Mutating an antibody Fv against an L7Ae-like protein

The starting design was an antibody Fv that sat across two helical stretches of its target, the ribosomal protein L7Ae-like RNA K-turn-binding protein from Bacillota. All structures here, and all verdicts on binding, came from computation and not from experiment. Residues are numbered sequentially along each chain, and antibody residues are marked heavy or light.

Target: MNNKIYSMIGIANKGGKVAIGYDVTCLNIEKNKSVLVLIAADASEKTKKNILYVCDKFNCKHIEYGEKELLGKFLGRKMVSVLSVNDENIASYLLNNL

Starting design: VH: QVQLQESGPGLVEPSGTLSLTCAVSGGSNTDSTRWTWVRQTPGTGLEWIGEIFPNGSTNYNPSLKSRVTISVDKSKNQFSLKLSSVIAADTAAYYCARLDFAEDFGYYWGQGTLVTVSS VL: DIQMTQSPSSLSASVGDRVSITCRASQNIGDLLNWYQQKPGKAPKLLINAGDTLQSGVPSRVSGSGSGTDFTLTISSLQSEDFATYYCQQLFSLPYTFGQGTKVEIK

Predicted complex (target, then binder):
């Protein structure tokens, strides 16, 4: 388990650099606020299909990483399947630590 | 290996505009490359001024945002700093730098140029 | 703005000494912190990125540690070429602020 990724996501969320959830992530993609979309590796196939369609349509970077429950734990939620990273340094950090 | 060289007037009158150019040679650029200006005043240390991405997007230090413009000329492989309405406190060594956090993990700095704001 | 506070402002040490410089962020910045060395008349030189990652060509006696809010740069056996001013910089939130610097002087 790479705690650097989960820890940074938690810190970035507290710093206001992350938006959590499917609907707000789609809005941020459409408004060109999203720098990187993170999709839990164990998200449902429906969720993955739908979010990837939006990412491809708006040419938004995306990765699959982590588990819904662990992402939830670091974000103060029960589970998180999708989130938007809205900061270039945070996105680069996450990509460099995969 | 990237190389950066600042140029521009070393003396600027108060209320005038400080104008510097950074010539970039070598290295490769990605969509995440940031071309950056930083300054250093005698005795106070380093201050981040702002950055510009290859697509023209900018981020500026809020303390300078109303007076600063950073631009890029891709045809000349150069980027520039303009700081308007200068005062004595803007006297500093000005550095240009390149950051590609996804590739280089740190700034490659130019040599710096001294700019004095004096009547 | 995230304030970066370095300690000490200056120190005097002899060749062979172990020296430590601290940098404290006013909020959690993860490990998004760089350390720079600056010699008189020269541009800053990157020593360490991401809190602990040593740059190529930097001697192994230089190391970085910490995360969150408290960071330390350590020189395990000071050499004459380490006489310089050291700065930290956070890269977590705009504007990317620097510490005030720590001047290391040879006794």
């Amino acid at each position: 388990m790479n705690n650097k990724i989960y820890s940074m996501i938690g810190i970035a969320n507290k710093g206001g650099k992350v938006a959590i959830g499917y609907d707000v992530t789609c809005l941020n993609i459409e408004k060109n606020k999203s720098v990187l979309v993170l999709i839990a590796a164990d998200a449902s196939e429906k969720t993955k299909k739908n979010i990837l369609y939006v990412c491809d349509k708006f040419n938004c970077k995306h990765i699959e990483y982590g588990e819904k429950e662990l992402l939830g734990k670091f974000l103060g939620r029960k589970m998180v399947s999708v989130l938007s990273v809205n900061d270039e340094n945070i996105a680069s950090y996450l990509l460099n630590n995969l | 290996q990237v190389q950066l060289q600042e140029s521009g007037p070393g003396l600027v009158e108060p209320s005038g505009t400080l104008s510097l150019t950074c010539a970039v040679s070598g290295g490769s650029n990605t969509d995440s490359t940031r071309w950056t200006w930083v300054r250093q005043t005698p005795g106070t240390g380093l201050e981040w001024i702002g950055e510009i991405f290859p697509n023209g997007s900018t981020n500026y230090n809020p303390s300078l945002k109303s007076r600063v413009t950073i631009s890029v000329d891709k045809s000349k492989n150069q980027f520039s700093l303009k700081l308007s309405s200068v005062i004595a406190a803007d006297t500093a060594a000005y550095y240009c730098a390149r950051l590609d956090f996804a590739e280089d993990f740190g700034y490659y700095w130019g040599q710096g140029t001294l700019v004095t704001v004096s009547s | 703005d995230i304030q970066m506070t370095q300690s000490p402002s200056s120190l005097s040490a002899s060749v062979g000494d172990r020296v430590s410089i601290t940098c404290r962020a006013s909020q959690n910045i993860g490990d998004l912190l760089n350390w720079y060395q600056q010699k008189p008349g020269k541009a800053p030189k990157l020593l360490i990125n991401a809190g602990d990652t040593l740059q190529s060509g930097v001697p192994s006696r230089v190391s970085g540690s910490g995360s969150g809010t408290d960071f330390t740069l350590t020189i395990s056996s000071l050499q004459s070429e380490d006489f310089a001013t050291y700065y930290c910089q956070q890269l977590f939130s705009l504007p990317y602020t620097f510490g005030q610097g720590t001047k290391v002087e040879i006794k």

The light chain covered the target's N-terminal helix and its surroundings. Light Phe92 lay among target Ile11, Ala12, Lys17 and Ile90, light Leu32 against Met8 and Tyr93, and light Asn28 against Ile11. Light Asp31 formed a salt bridge with target Lys4 and a hydrogen bond with Tyr93, while light Ser93 hydrogen-bonded to Lys17.

On the target's C-terminal helix, Asn89 made hydrogen bonds with heavy Arg34, light Tyr96 and the backbone of light Leu91. Heavy Phe53, Phe101 and Phe105 rested against target Glu88, Ser92 and Asn96, respectively. This design was the initial reference, and a mutant replaced the reference only by improving on it.

The first mutant, carrying light Leu32→Phe, Leu91→Arg and Phe92→Arg, was predicted to bind far worse. It could not be placed reliably on the target, so its contacts were unknown. A charged arginine in the largely nonpolar site around target Ile11, Ala12 and Ile90 was a plausible liability, though the mutations were not separated.

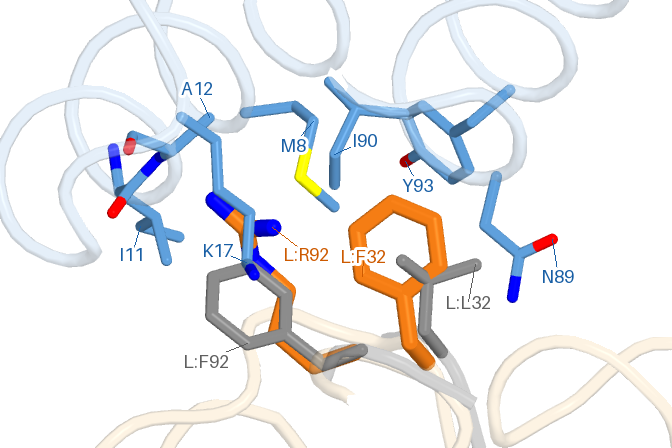
Light Phe92→Arg and Leu32→Phe laid onto the reference pose near target Met8, Ile11 and Ile90, with old side chains gray, new ones orange and target residues blue. The close-ups each come from a single predicted structure, whose polar contacts are dashed; only those that persist from model to model count as bonds in the text.

With light Leu32→Phe, Phe92→Tyr and Tyr96→Ala, the modelled interaction got much weaker, again without a dependable pose. Alanine could not supply the side-chain hydrogen bond to target Asn89, and tyrosine added a hydroxyl to a ring in mostly nonpolar surroundings. Any of the mutations might have contributed.

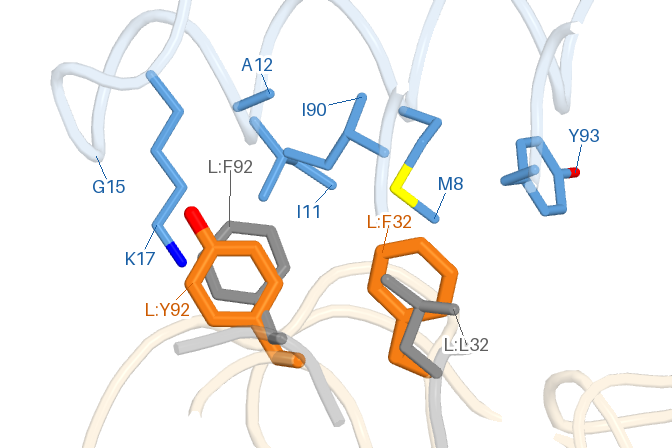
Light Phe92→Tyr and Leu32→Phe near target Met8, Ile11, Ala12 and Tyr93.

Light Ser93→Phe alone came out far behind in the prediction, and its placement was uncertain. The serine had hydrogen-bonded to the target's loop residue Lys17. Phenylalanine lacks the hydroxyl and is much larger, so lost bonding or crowding could have been responsible.

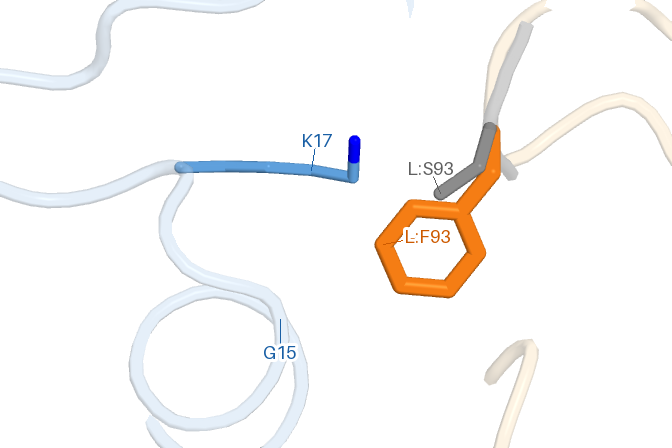
Light Ser93→Phe laid onto the reference pose beside target Gly15 and Lys17.

Heavy Phe105→Thr with light Asn28→Met and Phe92→Gln was predicted to bind much worse. No trustworthy pose showed what became of the old contacts with target Asn96 and Ile11. Polar glutamine seemed a poor substitute for the ring at light 92, but the blame could not be apportioned.

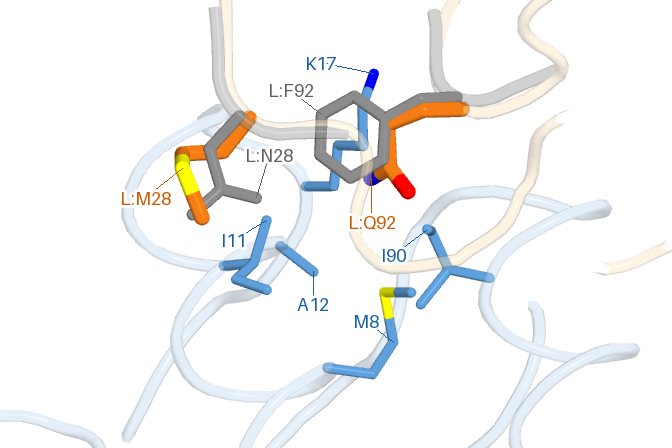
Light Phe92→Gln and Asn28→Met laid onto the reference pose near target Ile11, Ala12 and Ile90.

The pair heavy Arg34→Leu and light Gly51→Ala also fell far behind in the prediction, with no settled binding position. Leucine could not replace arginine's hydrogen bond to target Asn89. The glycine had made no lasting target contact, although replacing it might have strained its loop.

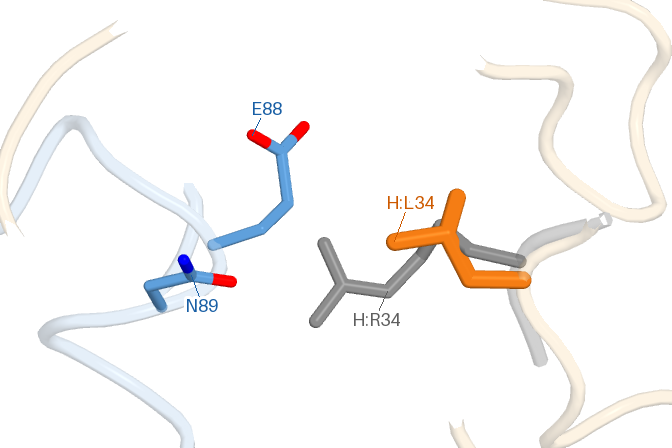
Heavy Arg34→Leu laid onto the reference pose beside target Glu88 and Asn89.

Light Phe92→Trp by itself made the modelled interaction far weaker and left the pose in doubt. Tryptophan kept the aromatic character but enlarged the side chain. The site among target Ile11, Ala12, Lys17 and Ile90 therefore appeared to select for shape as well as hydrophobicity.

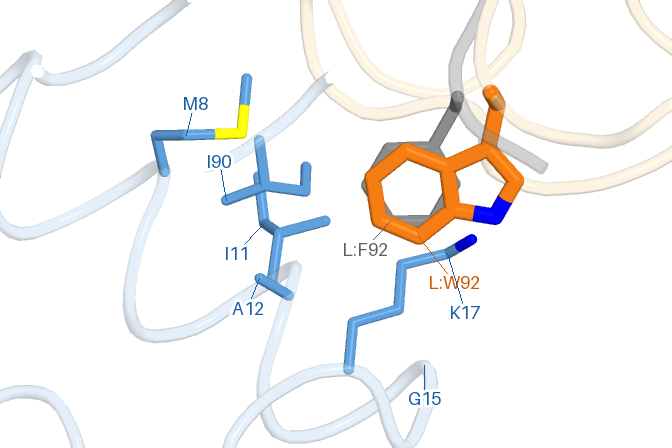
Light Phe92→Trp near target Ile11, Ala12, Lys17 and Ile90.

The mutant with heavy Phe101→Leu, Asp104→Asn and Phe105→Leu was predicted to bind better and became the reference. Heavy Leu101 kept contact with target Ser92, added Glu88, and moved its backbone hydrogen bond from Asn96 to Ser92. Heavy Leu105 lay against target Asn89 and Ser92 instead of Asn96. Heavy 104 made no persistent contact before or after, and light Asp31 lost its salt bridge to Lys4. The smaller leucines may have fitted the helix more closely, though removing a negative charge could also have helped.

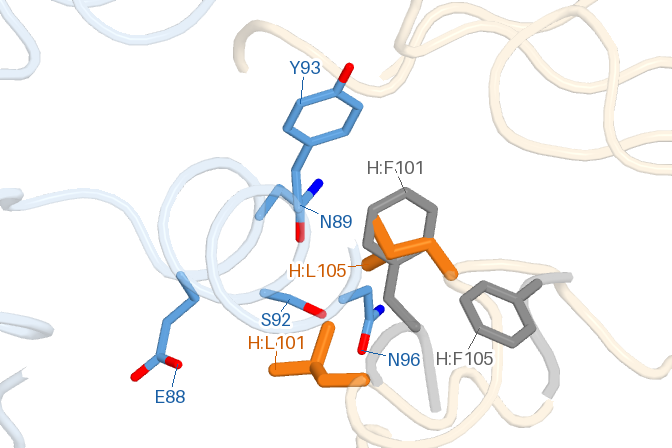
Heavy Phe101→Leu and Phe105→Leu near target Glu88, Asn89, Ser92 and Asn96.

For light Tyr96→Gln, the modelled interaction was much weaker, and no reliable pose emerged. Glutamine can form hydrogen bonds, but it is shorter and more flexible than tyrosine. The bond to target Asn89 probably depended on a rigid ring holding the hydroxyl in position.

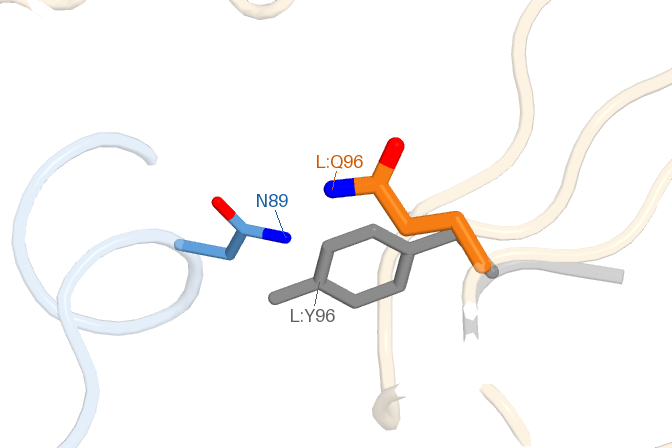
Light Tyr96→Gln beside target Asn89.

Light Leu32→Val, Asp52→Gly and Leu91→Lys together were predicted to bind far worse, with an unresolved placement. Valine offered less reach toward target Met8 and Tyr93, while the aspartate had only grazed Lys4. Light 91 had bonded to target Asn89 through its backbone, which a charged side chain might have displaced. These possibilities could not be distinguished.

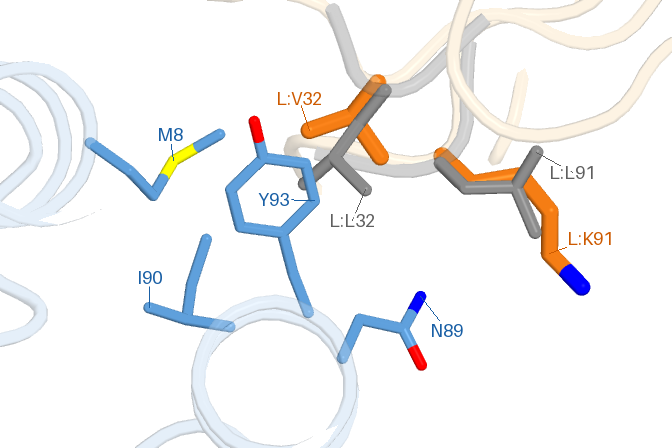
Light Leu32→Val and Leu91→Lys laid onto the reference pose near target Met8, Asn89 and Tyr93.

Heavy Arg34→Lys came out ahead in the prediction and was carried forward. Lysine preserved the hydrogen bond to target Asn89, and the backbone of heavy Glu103 gained one to Asn96. Unlike the earlier leucine, lysine remained a positively charged donor, and its smaller tip may have let the neighbouring loop settle better.

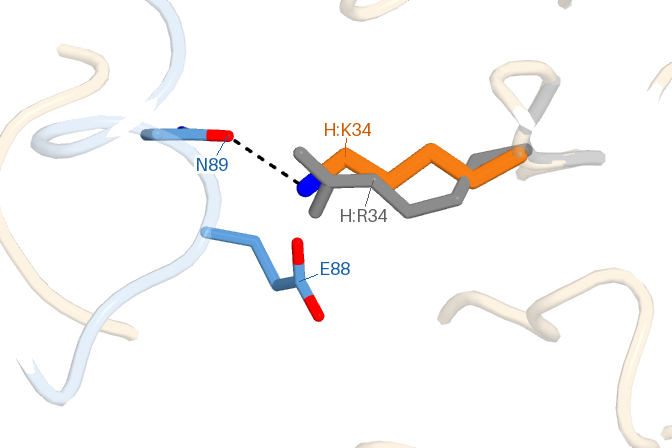
Heavy Arg34→Lys beside target Glu88 and Asn89.

Combining light Leu32→Tyr with Phe92→Leu made the modelled interaction far weaker, and the mutant had no dependable placement. In the reference, light Phe92 now also touched target Gly15 and hydrogen-bonded to Lys17 through its backbone. Leucine may have underfilled that site, or tyrosine may have crowded target Met8 and Tyr93.

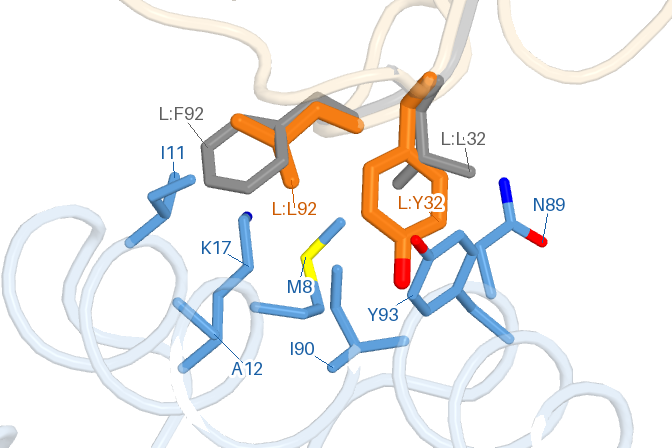
Light Phe92→Leu and Leu32→Tyr laid onto the reference pose near target Met8, Ile11, Ile90 and Tyr93.

The reversion heavy Leu105→Phe was predicted to bind worse. The ring kept contact with target Asn89 but exchanged Ser92 for Tyr93. The backbone bond of heavy Leu101 shifted from Ser92 to Asn96, heavy Glu103 lost its bond to Asn96, and light Phe92 no longer touched Gly15. This single mutation isolated a preference for leucine, apparently because the ring changed how the loop sat.

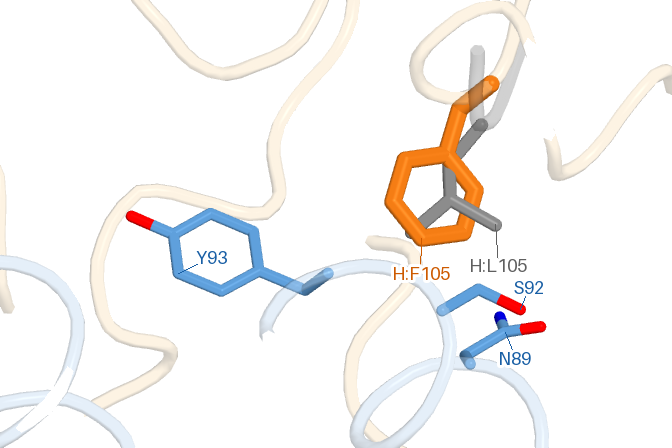
Heavy Leu105→Phe near target Asn89, Ser92 and Tyr93.

Heavy Leu101→Gly with light Asp31→Glu came out behind in the prediction. The longer glutamate reached target Lys4 for a salt bridge while keeping its contacts with Tyr93. Glycine, however, gave up the packing against Glu88 and Ser92 and bonded through its backbone to Asn96 instead. Heavy Leu105 also lost Ser92, and light Phe92 its bond to Lys17. The salt bridge and some new packing elsewhere seemingly failed to compensate.

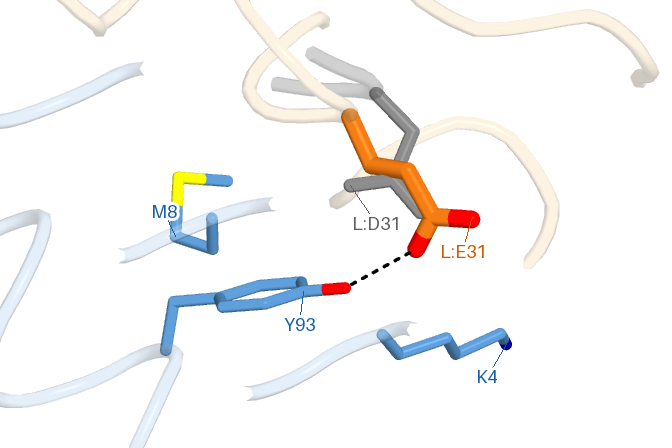
Light Asp31→Glu near target Lys4, Met8 and Tyr93.

With heavy Tyr107→Met and light Leu94→Thr, the modelled interaction got stronger, and this mutant became the reference. Neither position touched the target consistently, before or after. Heavy Asn104 came to rest against target Asn96, while heavy Glu103 lost its bond there. The contacts did not explain the gain, which may have been an indirect effect on loop shape.

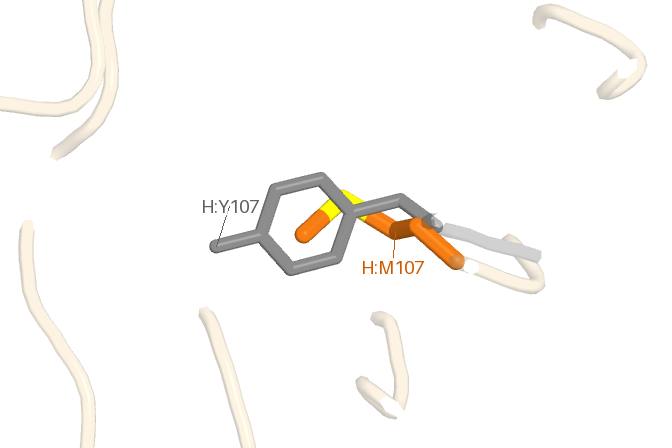
Heavy Tyr107→Met, with no target residue close enough to be drawn.

Heavy Ser32→Tyr with light Leu32→Phe was predicted to bind far worse. Heavy 32 stayed clear of the target, while light Phe32 added Asn89 and Ile90 to its contacts with Met8 and Tyr93. New hydrogen bonds to target Asn96 appeared and the Lys4 salt bridge returned, but heavy Leu101 lost Glu88, Leu105 lost Ser92, and Asn104 no longer lay against Asn96. The larger side chains may have gained contacts at the expense of the heavy chain's fit.

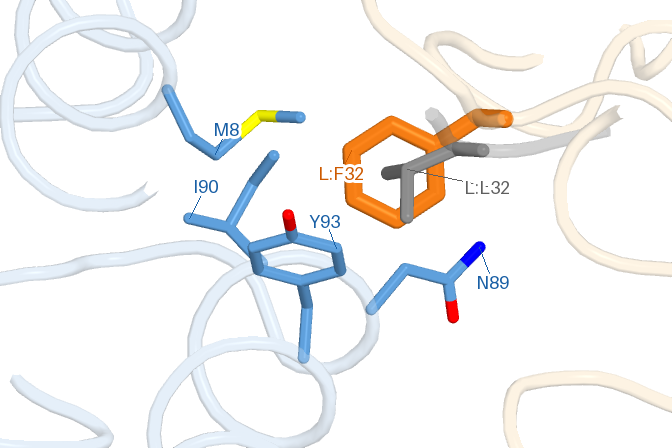
Light Leu32→Phe among target Met8, Asn89, Ile90 and Tyr93.

Light Asp31→Gln with Asp52→Tyr came out about level in the prediction, so the reference was kept. Glutamine retained the hydrogen bond and packing with target Tyr93, light 52 remained out of steady contact, and light Leu32 gained a contact with Ile90. A negative charge thus seemed dispensable at both positions.

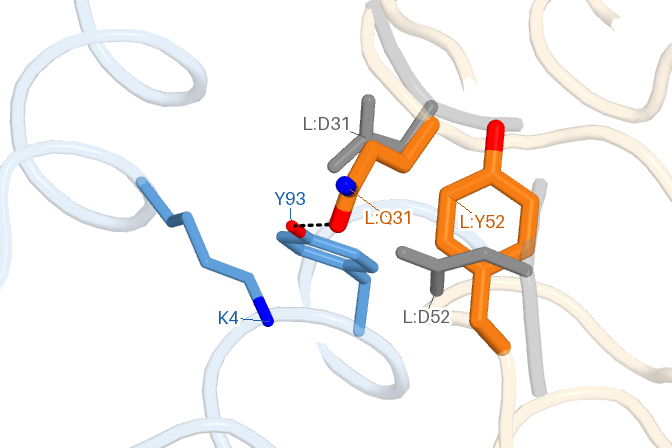
Light Asp31→Gln and Asp52→Tyr near target Lys4 and Tyr93.

Heavy Leu101→Phe with light Asn28→Thr left the modelled interaction much weaker. Threonine still touched target Ile11, and phenylalanine kept the contacts with Glu88 and Ser92 while adding a backbone bond to Asn96. Heavy Leu105, however, lost Ser92. The ring may have displaced this neighbour, but the contacts explained so large a drop only in part, and threonine could have contributed.

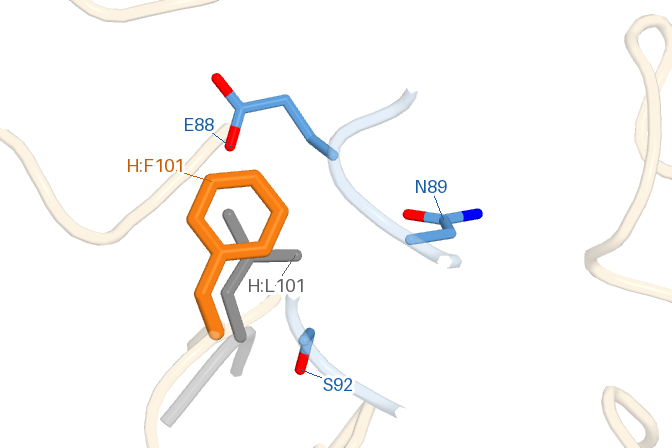
Heavy Leu101→Phe near target Glu88, Asn89 and Ser92.

The best design overall carried heavy Arg34→Lys, Phe101→Leu, Asp104→Asn, Phe105→Leu and Tyr107→Met, with light Leu94→Thr. It was predicted to bind far better than the starting design, and its interface was modelled with confidence.

Final design: VH: QVQLQESGPGLVEPSGTLSLTCAVSGGSNTDSTKWTWVRQTPGTGLEWIGEIFPNGSTNYNPSLKSRVTISVDKSKNQFSLKLSSVIAADTAAYYCARLDLAENLGMYWGQGTLVTVSS VL: DIQMTQSPSSLSASVGDRVSITCRASQNIGDLLNWYQQKPGKAPKLLINAGDTLQSGVPSRVSGSGSGTDFTLTISSLQSEDFATYYCQQLFSTPYTFGQGTKVEIK

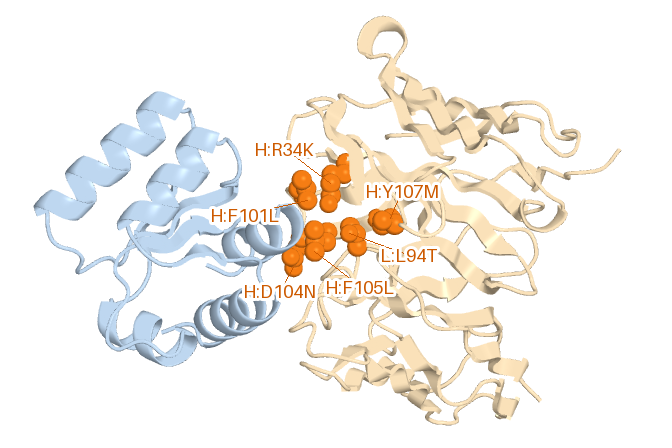
The whole final complex, with the target pale blue, the binder pale orange and side chains that differ from the start as orange spheres.

For this target, the predictions favored phenylalanine at light 92 in the site around Ile11, Ala12, Gly15, Lys17 and Ile90, and leucine at light 32 against Met8 and Tyr93. Every mutant altering either fared far worse in the prediction, though only light Phe92→Trp was tested alone. Target Asn89 was best served by well-placed hydrogen-bonding partners: lysine at heavy 34, tyrosine at light 96 and the backbone of light Leu91. Along target Glu88, Asn89 and Ser92, the predictions favored leucines at heavy 101 and 105, most clearly at 105, with the intervening loop meeting Asn96. Light 31 could meet target Tyr93 with either an acid or an amide.

The predictions argued against extra bulk at light 92 and 93, a ring at heavy 105, and the loss of the light 96 tyrosine. With less certainty, they disfavored positive charges at light 91 and 92. They also gave no reason to trade packing at target Ser92 for a salt bridge to Lys4 or extra hydrogen bonds to Asn96.